The target was a UPF0033 domain-containing protein from Aquificota.

Target sequence: MGRVIRLDVRDMEPPQPLVEISRRLGELEEGDRLEVLGSRPFVNLIPRLEELGFKYSIEEVEEGYLLTVER

Starting nanobody sequence: QVQLVESGGGLVQAGGSLRLSCAASGRTSDIFAFGWFRQAPGKEREFVAVVVAAGFITDYAHSVKGRFTISRDNAKNTVYLQMNSLKPEDTAVYYCAVALKWSQSGEFDYWGQGTQVTVSS

A model of the two together, with the target as the first chain:
């Protein structure tokens, strides 16, 4: 079972969320999962996740948006 | 240990265009992201544009989206900001900044000296 990496970027100012999410994407290995809680639905990131071959889901939750990414 | 030098600023009429450049030197292999920020007199520095992942991922401040384009030449370790449809509100000192691969919380570690952009009405 791989690692689960959790980030909360709701209190970060742009561009800090994008930079930090991008850093963690580069650290994911097979079996790892990245979970990101943010204030916005991550629309700018989706095409890049697809181009990079990541599996992802985005769920609206009470606290905002939860992005889940796997390699 | 990264040095940044901005250029391309100047005086331009509203509606005009400028292209800013930022040349990085030193330990450039450690760079993860380039950002452009700006500071007008009496205001706090604000985010303008960022490019990460060797130019693959970009984002912009809402006020400049659609008018400004950030791009990166990895072979030259240079980042550009193409600024179109300039408004007097864009008048500011523009700073280039870098975040290293190991920077904390998406913060930027090295900053250039700034280049003045003045947009006349």
């Amino acid at each position: 079972m791989g690692r689960v990496i959790r980030l909360d970027v709701r209190d970060m100012e742009p561009p800090q969320p994008l930079v930090e999410i991008s850093r963690r994407l580069g650290e994911l290995e097979e079996g790892d999962r990245l979970e990101v809680l943010g204030s916005r639905p991550f629309v700018n990131l989706i095409p890049r996740l697809e181009e990079l071959g990541f599996k992802y889901s985005i769920e609206e939750v009470e606290e905002g948006y939860l992005l889940t990414v796997e390699r | 240990q990264v040095q940044l030098v901005e250029s391309g600023g100047g005086l331009v009429q509203a509606g005009g265009s400028l292209r800013l450049s930022c040349a990085a030197s030193g330990r450039t292999s450690d760079i993860f992201a380039f950002g452009w920020f700006r500071q007008a007199p009496g205001k706090e520095r604000e985010f303008v544009a960022v490019v990460v992942a060797a130019g693959f991922i970009t984002d912009y401040a809402h006020s400049v989206k659609g008018r400004f384009t950030i791009s990166r030449d990895n072979a030259k370790n240079t980042v550009y900001l193409q600024m179109n449809s300039l408004k007097p509100e864009d008048t500011a000192v523009y700073y280039c900044a870098v975040a290293l691969k190991w920077s904390q919380s998406g913060e930027f570690d090295y900053w250039g000296q700034g280049t003045q952009v003045t947009v006349s009405s």

All structures and mutation effects were inferred from computational predictions, not measured.

## Design 1

G55L and F56G changed the binder's CDR2. Gly55 had no stable contact, while Phe56 lay against target Glu51 and Leu52 and made a backbone hydrogen bond to Arg48. Predicted affinity increased, and this design became the incumbent. Leu55 met target Ser22, Leu25 and Leu52, and Gly56 kept the backbone bond. Moving the hydrophobic side chain probably covered these helical residues better, though neither mutation was tested alone.

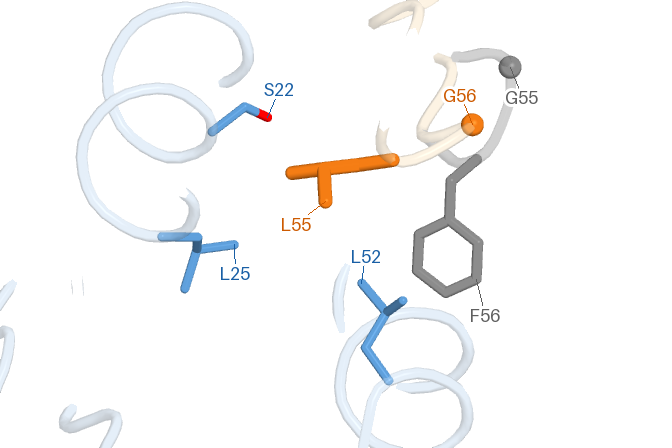
G55L and F56G by target Ser22, Leu25 and Leu52, with old side chains gray (overlaid on the new pose), new ones orange and target residues blue. The close-ups each come from a single predicted structure, whose polar contacts are dashed; the discussion ignores those that don't recur across predictions.

## Design 2

Q104P and G106S altered CDR3, where Gln104 had no regular partner and the Gly106 backbone hydrogen-bonded to target Glu20. Predicted affinity was essentially unchanged, so the incumbent stayed. Pro104 remained unengaged, while Ser106 touched target Gln16 and bonded to Glu20, perhaps an even trade of polar interactions.

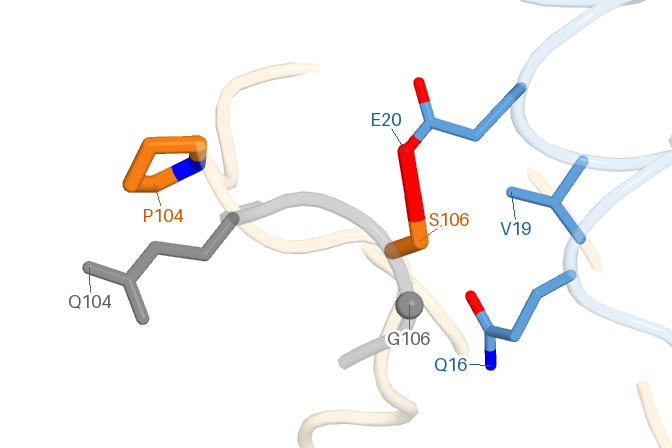
G106S and Q104P with target Gln16, Val19 and Glu20.

## Design 3

I57T was paired with L100Y. Binder Ile57 rested on target Leu18, Leu45 and Arg48, and the Leu100 backbone bonded to target Arg23. The design was predicted to bind worse and was dropped. Thr57 lost Arg48, and Tyr100 only grazed Arg23. Either a smaller, polar residue among leucines or the lost bond could explain this.

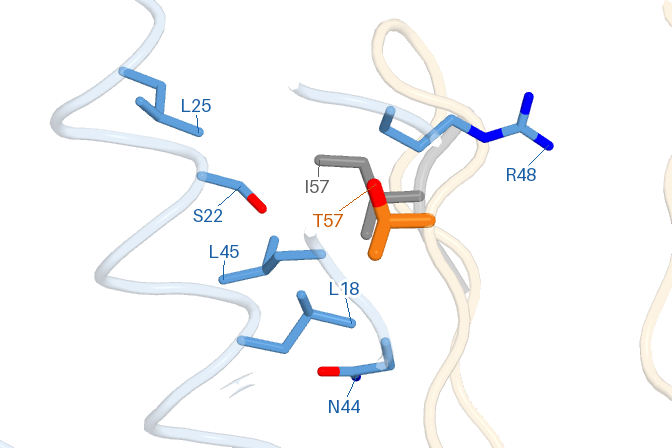
I57T near target Leu18, Leu45 and Arg48.

## Design 4

I57F alone replaced the same isoleucine, which touched target Leu18, Leu45 and Arg48. Predicted affinity increased greatly, making this the incumbent. Phe57 kept those partners and also reached target Leu25, Leu49 and Leu52. The larger ring apparently filled a leucine-lined hollow between helices that isoleucine had only partly occupied.

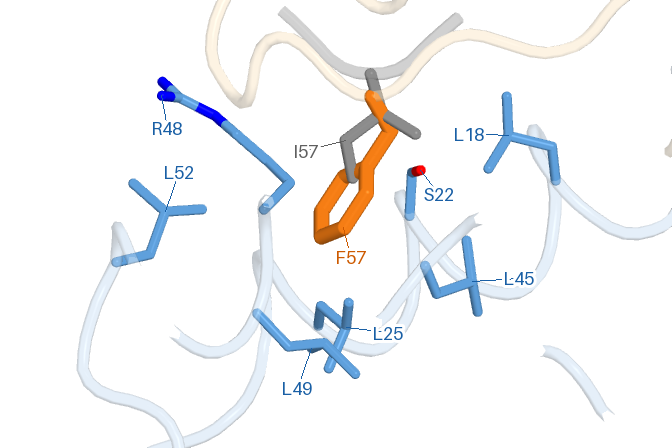
I57F among target Leu18, Leu25, Leu45, Arg48, Leu49 and Leu52.

## Design 5

F57E put glutamate in place of the ring that contacted those target leucines and Arg48. A large decrease in predicted affinity followed, and Phe57 stayed. Glu57 retained target Leu18 and Arg48 and hydrogen-bonded to Ser22. That bond probably could not repay the lost packing and the cost of placing a charge in nonpolar surroundings.

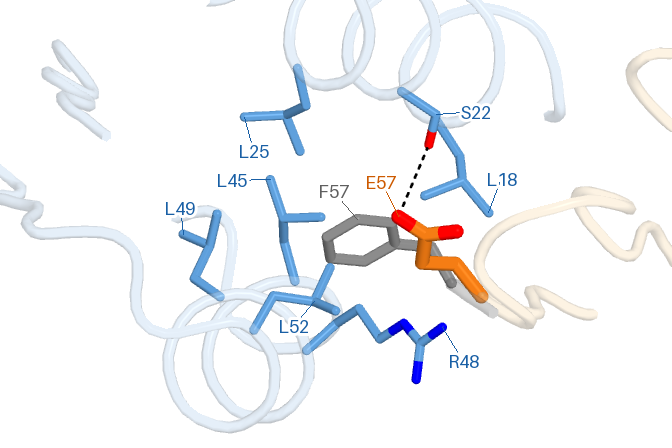
F57E beside target Leu18, Ser22, Arg48 and neighboring leucines.

## Design 6

L100Q and G106Q placed glutamines in CDR3. The Leu100 backbone bonded to target Arg23, and Gly106 now only brushed target Gln16 and Glu20. Predicted affinity decreased, and neither was kept. Gln100 preserved the bond, while Gln106 gained packing and a backbone bond with Gln16. These contacts did not explain the decline.

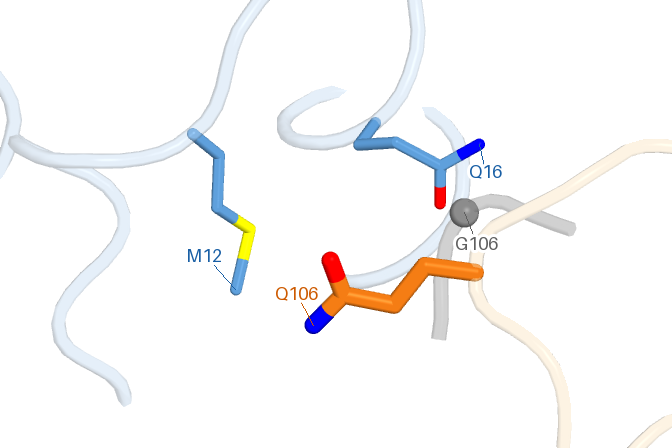
G106Q near target Met12 and Gln16.

## Design 7

L55V shortened binder Leu55, which in the incumbent touched target Ser22 and Leu52 and bonded through its backbone to Arg48. The variant was predicted to bind much worse, so leucine stayed. Val55 held only Leu52, suggesting that a short side chain branched near the backbone could not span the site.

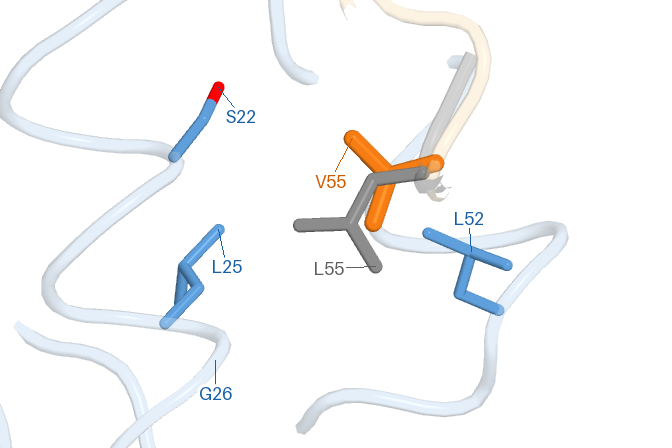
L55V with target Ser22, Leu25, Gly26 and Leu52.

## Design 8

F32V came with S105L. Phe32 in CDR1 covered target Val19, Ser22 and Arg23, and Ser105 in CDR3 hydrogen-bonded to target Glu20. Predicted affinity decreased sharply, and the incumbent stood. The binder could not be placed reliably, leaving its contacts unknown. Losing the ring, the hydroxyl or both may have been responsible.

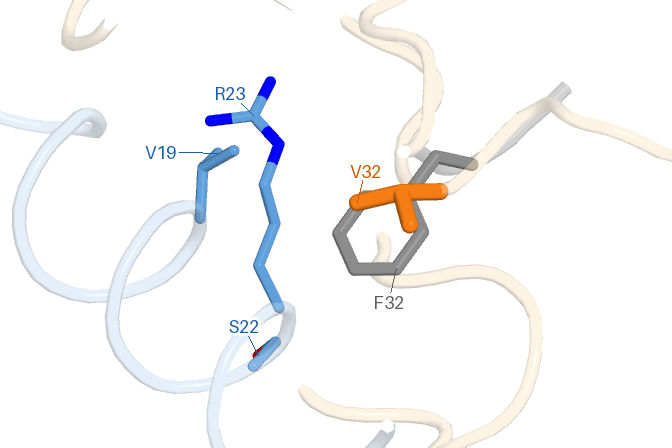
F32V with target Val19, Ser22 and Arg23.

## Design 9

D59N neutralized binder Asp59, which lay against target Leu18. Binding was predicted to be worse, and aspartate was retained. Asn59 made only glancing contact with target Leu18 and Asn44. Since the side chains are similar in size, lost attraction to nearby target Arg40 was a plausible cause.

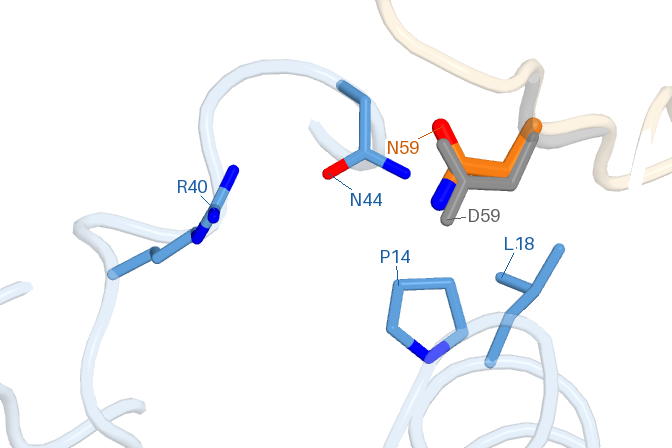
D59N among target Pro14, Leu18, Arg40 and Asn44.

## Design 10

V50F and L55F added rings to CDR2. Val50 sat on target Pro15, and Leu55 engaged target Ser22, Leu52 and Arg48. The pair was rejected after a steep decrease in predicted affinity. No dependable binding arrangement emerged, so crowding by either ring remained a conjecture.

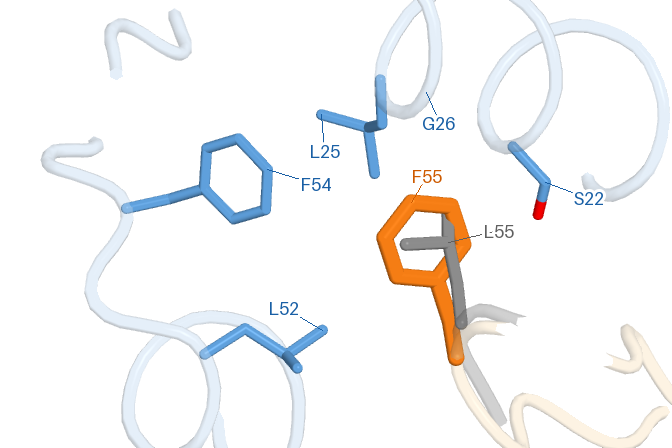
L55F with target Ser22, Leu25, Gly26, Leu52 and Phe54.

## Design 11

F57L and L100K changed the binder's ring in the leucine hollow and the residue whose backbone bonded to target Arg23. Predicted affinity decreased, leaving the incumbent in place. Lys100 kept the bond, but Leu57 reached only target Leu18, Leu45 and Arg48, as isoleucine had. Poorer filling was a likely cause, though the new positive charge near Arg23 may have contributed.

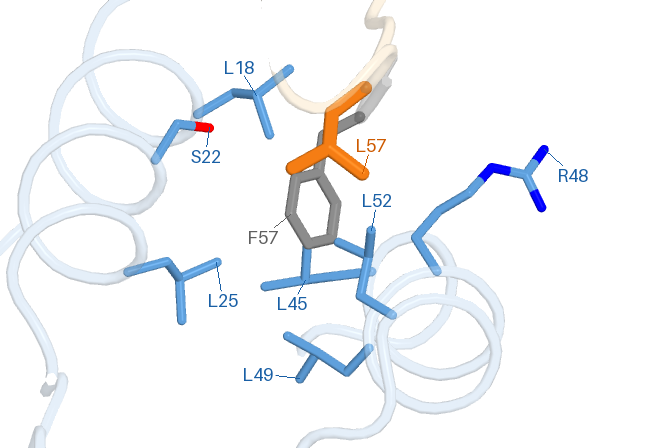
F57L among target Leu18, Leu25, Leu45, Arg48, Leu49 and Leu52.

## Design 12

F32Q joined F57L, replacing the binder's rings on target Val19, Ser22 and Arg23 and in the hollow, respectively. This combination was predicted to bind far worse and was discarded. Gln32 merely skimmed the old partners, and Leu57 again missed target Leu25, Leu49 and Leu52. The steeper fall than in design 11 suggested that Phe32 mattered, although the designs also differed at position 100.

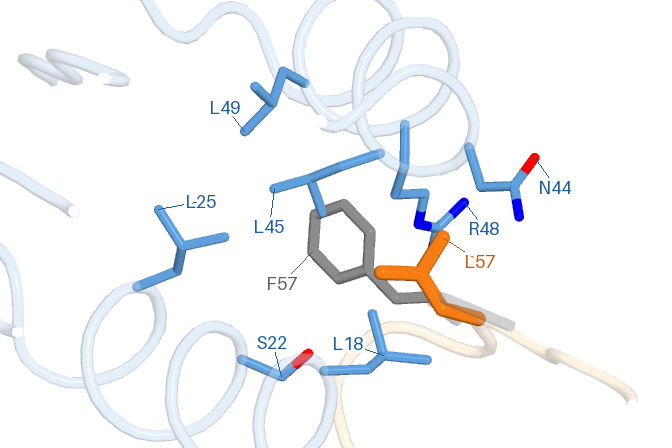
F57L near target Leu18, Leu25, Leu45, Arg48 and Leu49.

## Design 13

V52I and A99L enlarged binder Val52, which touched target Leu18 and Ser22, and binder Ala99, which scarcely reached target Arg23. The design was predicted to bind better and became the incumbent. Ile52 kept the same partners, while Leu99 settled against target Val19. Extra nonpolar coverage of this helix probably helped, but the mutations' contributions could not be separated.

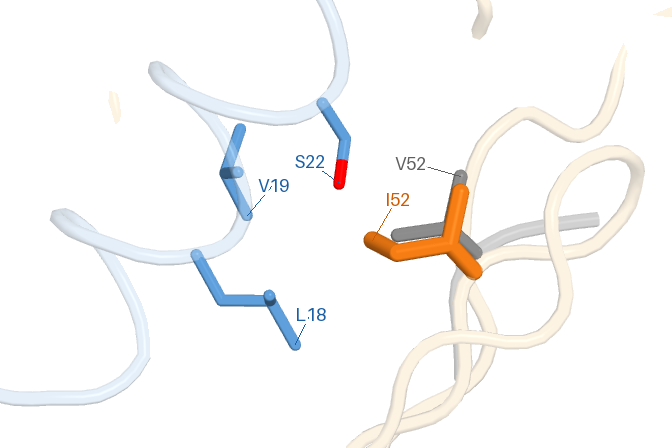
V52I beside target Leu18, Val19 and Ser22.

## Design 14

V50P replaced the binder valine resting on target Pro15. Predicted affinity decreased, so Val50 stayed. Pro50 touched target Pro15 and Leu18, while binder Asp59 lost its Leu18 contact. Proline restricts the backbone and lacks an amide hydrogen, so it may have disturbed the strand leading into the loop.

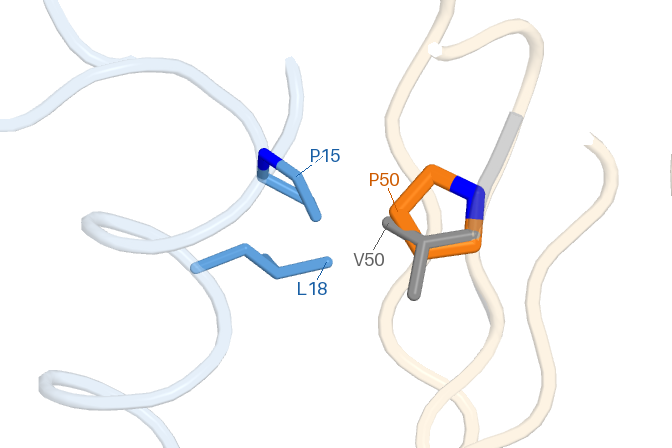
V50P beside target Pro15 and Leu18.

## Design 15

I52P and L55F were combined in CDR2. Ile52 contacted target Leu18 and Ser22, and Leu55 engaged target Ser22, Leu52 and Arg48. Predicted affinity decreased greatly, and neither was adopted. Pro52 had no lasting contact. Phe55 lay on target Leu25, Gly26, Leu52 and Phe54, while binder Phe32 lost target Val19 and binder Phe57 lost target Leu52. The loop seemed to have shifted at the expense of established packing.

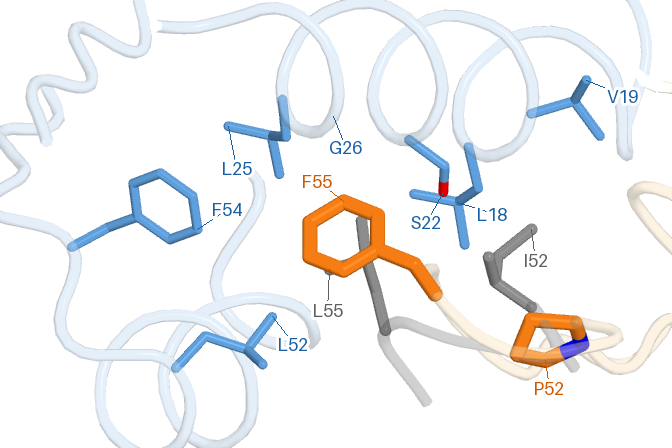
I52P and L55F with target Leu18, Ser22, Leu25, Gly26, Leu52 and Phe54.

## Design 16

F57K accompanied S103G. Binder Phe57 occupied the leucine hollow, whereas Ser103 only brushed target Arg23. Much worse binding was predicted, and the incumbent held. The complex was too uncertain to assign contacts. A charge among leucines was the likelier cause, as with glutamate, though glycine could also have loosened CDR3.

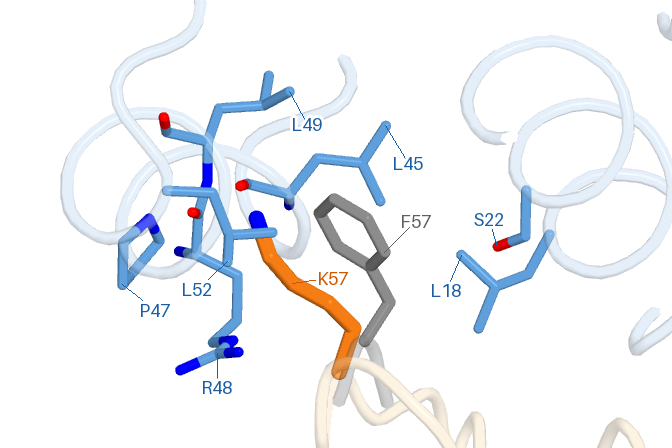
F57K overlaid on the incumbent's pose, near target Leu18, Leu45, Arg48, Leu49 and Leu52.

## Design 17

S103A and F108I altered CDR3, where Ser103 lightly touched target Arg23 and Phe108 leaned on target Pro15. Predicted affinity decreased, and both were set aside. Ala103 made a backbone bond to Arg23, but Ile108 found no consistent partner. Losing the ring against proline probably outweighed the added bond.

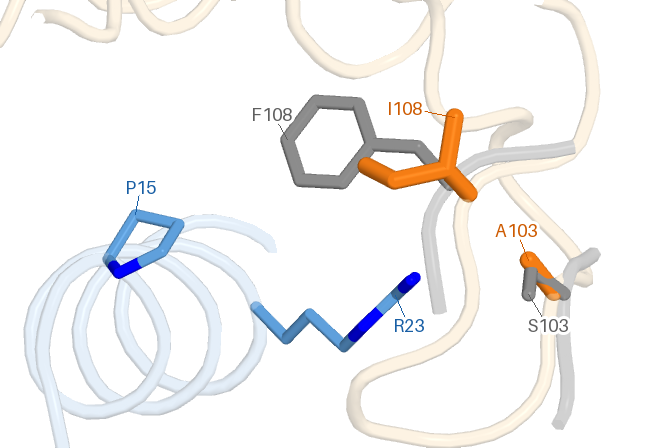
S103A and F108I with target Pro15 and Arg23.

## What the predictions favored

Design 13 was the best overall. It carried V52I, G55L, F56G, I57F and A99L, and was predicted to bind far better than the starting nanobody.

Final sequence: QVQLVESGGGLVQAGGSLRLSCAASGRTSDIFAFGWFRQAPGKEREFVAVVIAALGFTDYAHSVKGRFTISRDNAKNTVYLQMNSLKPEDTAVYYCAVLLKWSQSGEFDYWGQGTQVTVSS

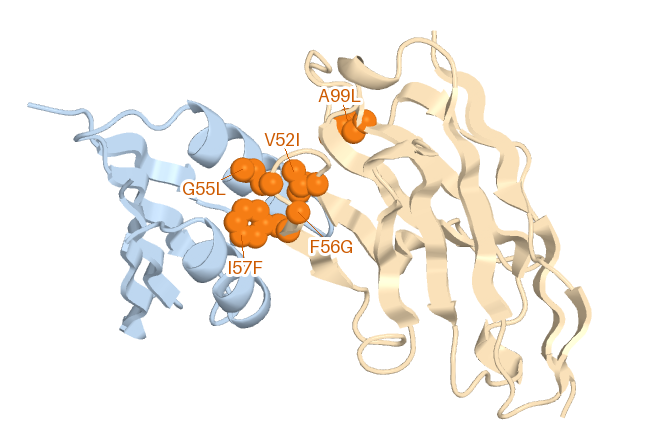
The final complex, with the target pale blue, the binder pale orange and side chains that differ from the start as orange spheres.

The predictions favored closely fitted hydrophobic side chains against the target's helices. Single mutations gave the clearest support to binder Phe57 in the leucine hollow and Leu55 across target Ser22 and Leu52. Paired mutations supported Ile52 and Leu99 together along target Leu18, Val19 and Ser22, and suggested keeping the binder's rings at 32 and 108.

Around this core, binder Phe47 and Val50 covered target Pro15. Binder Asp59, preferred over asparagine, formed a salt bridge with target Arg40 in the final model, and the backbone at binder positions 100 and 101 bonded to target Arg23.

The predictions disfavored charged or smaller residues at binder position 57, valine at 55 and proline at 50. Designs containing phenylalanine at 50 or 55, or proline at 52, also fared poorly, though each carried another mutation. Designs that added polar contacts from CDR3 brought no predicted gain; the favored ones filled the target's nonpolar surface with side chains of matching size and shape.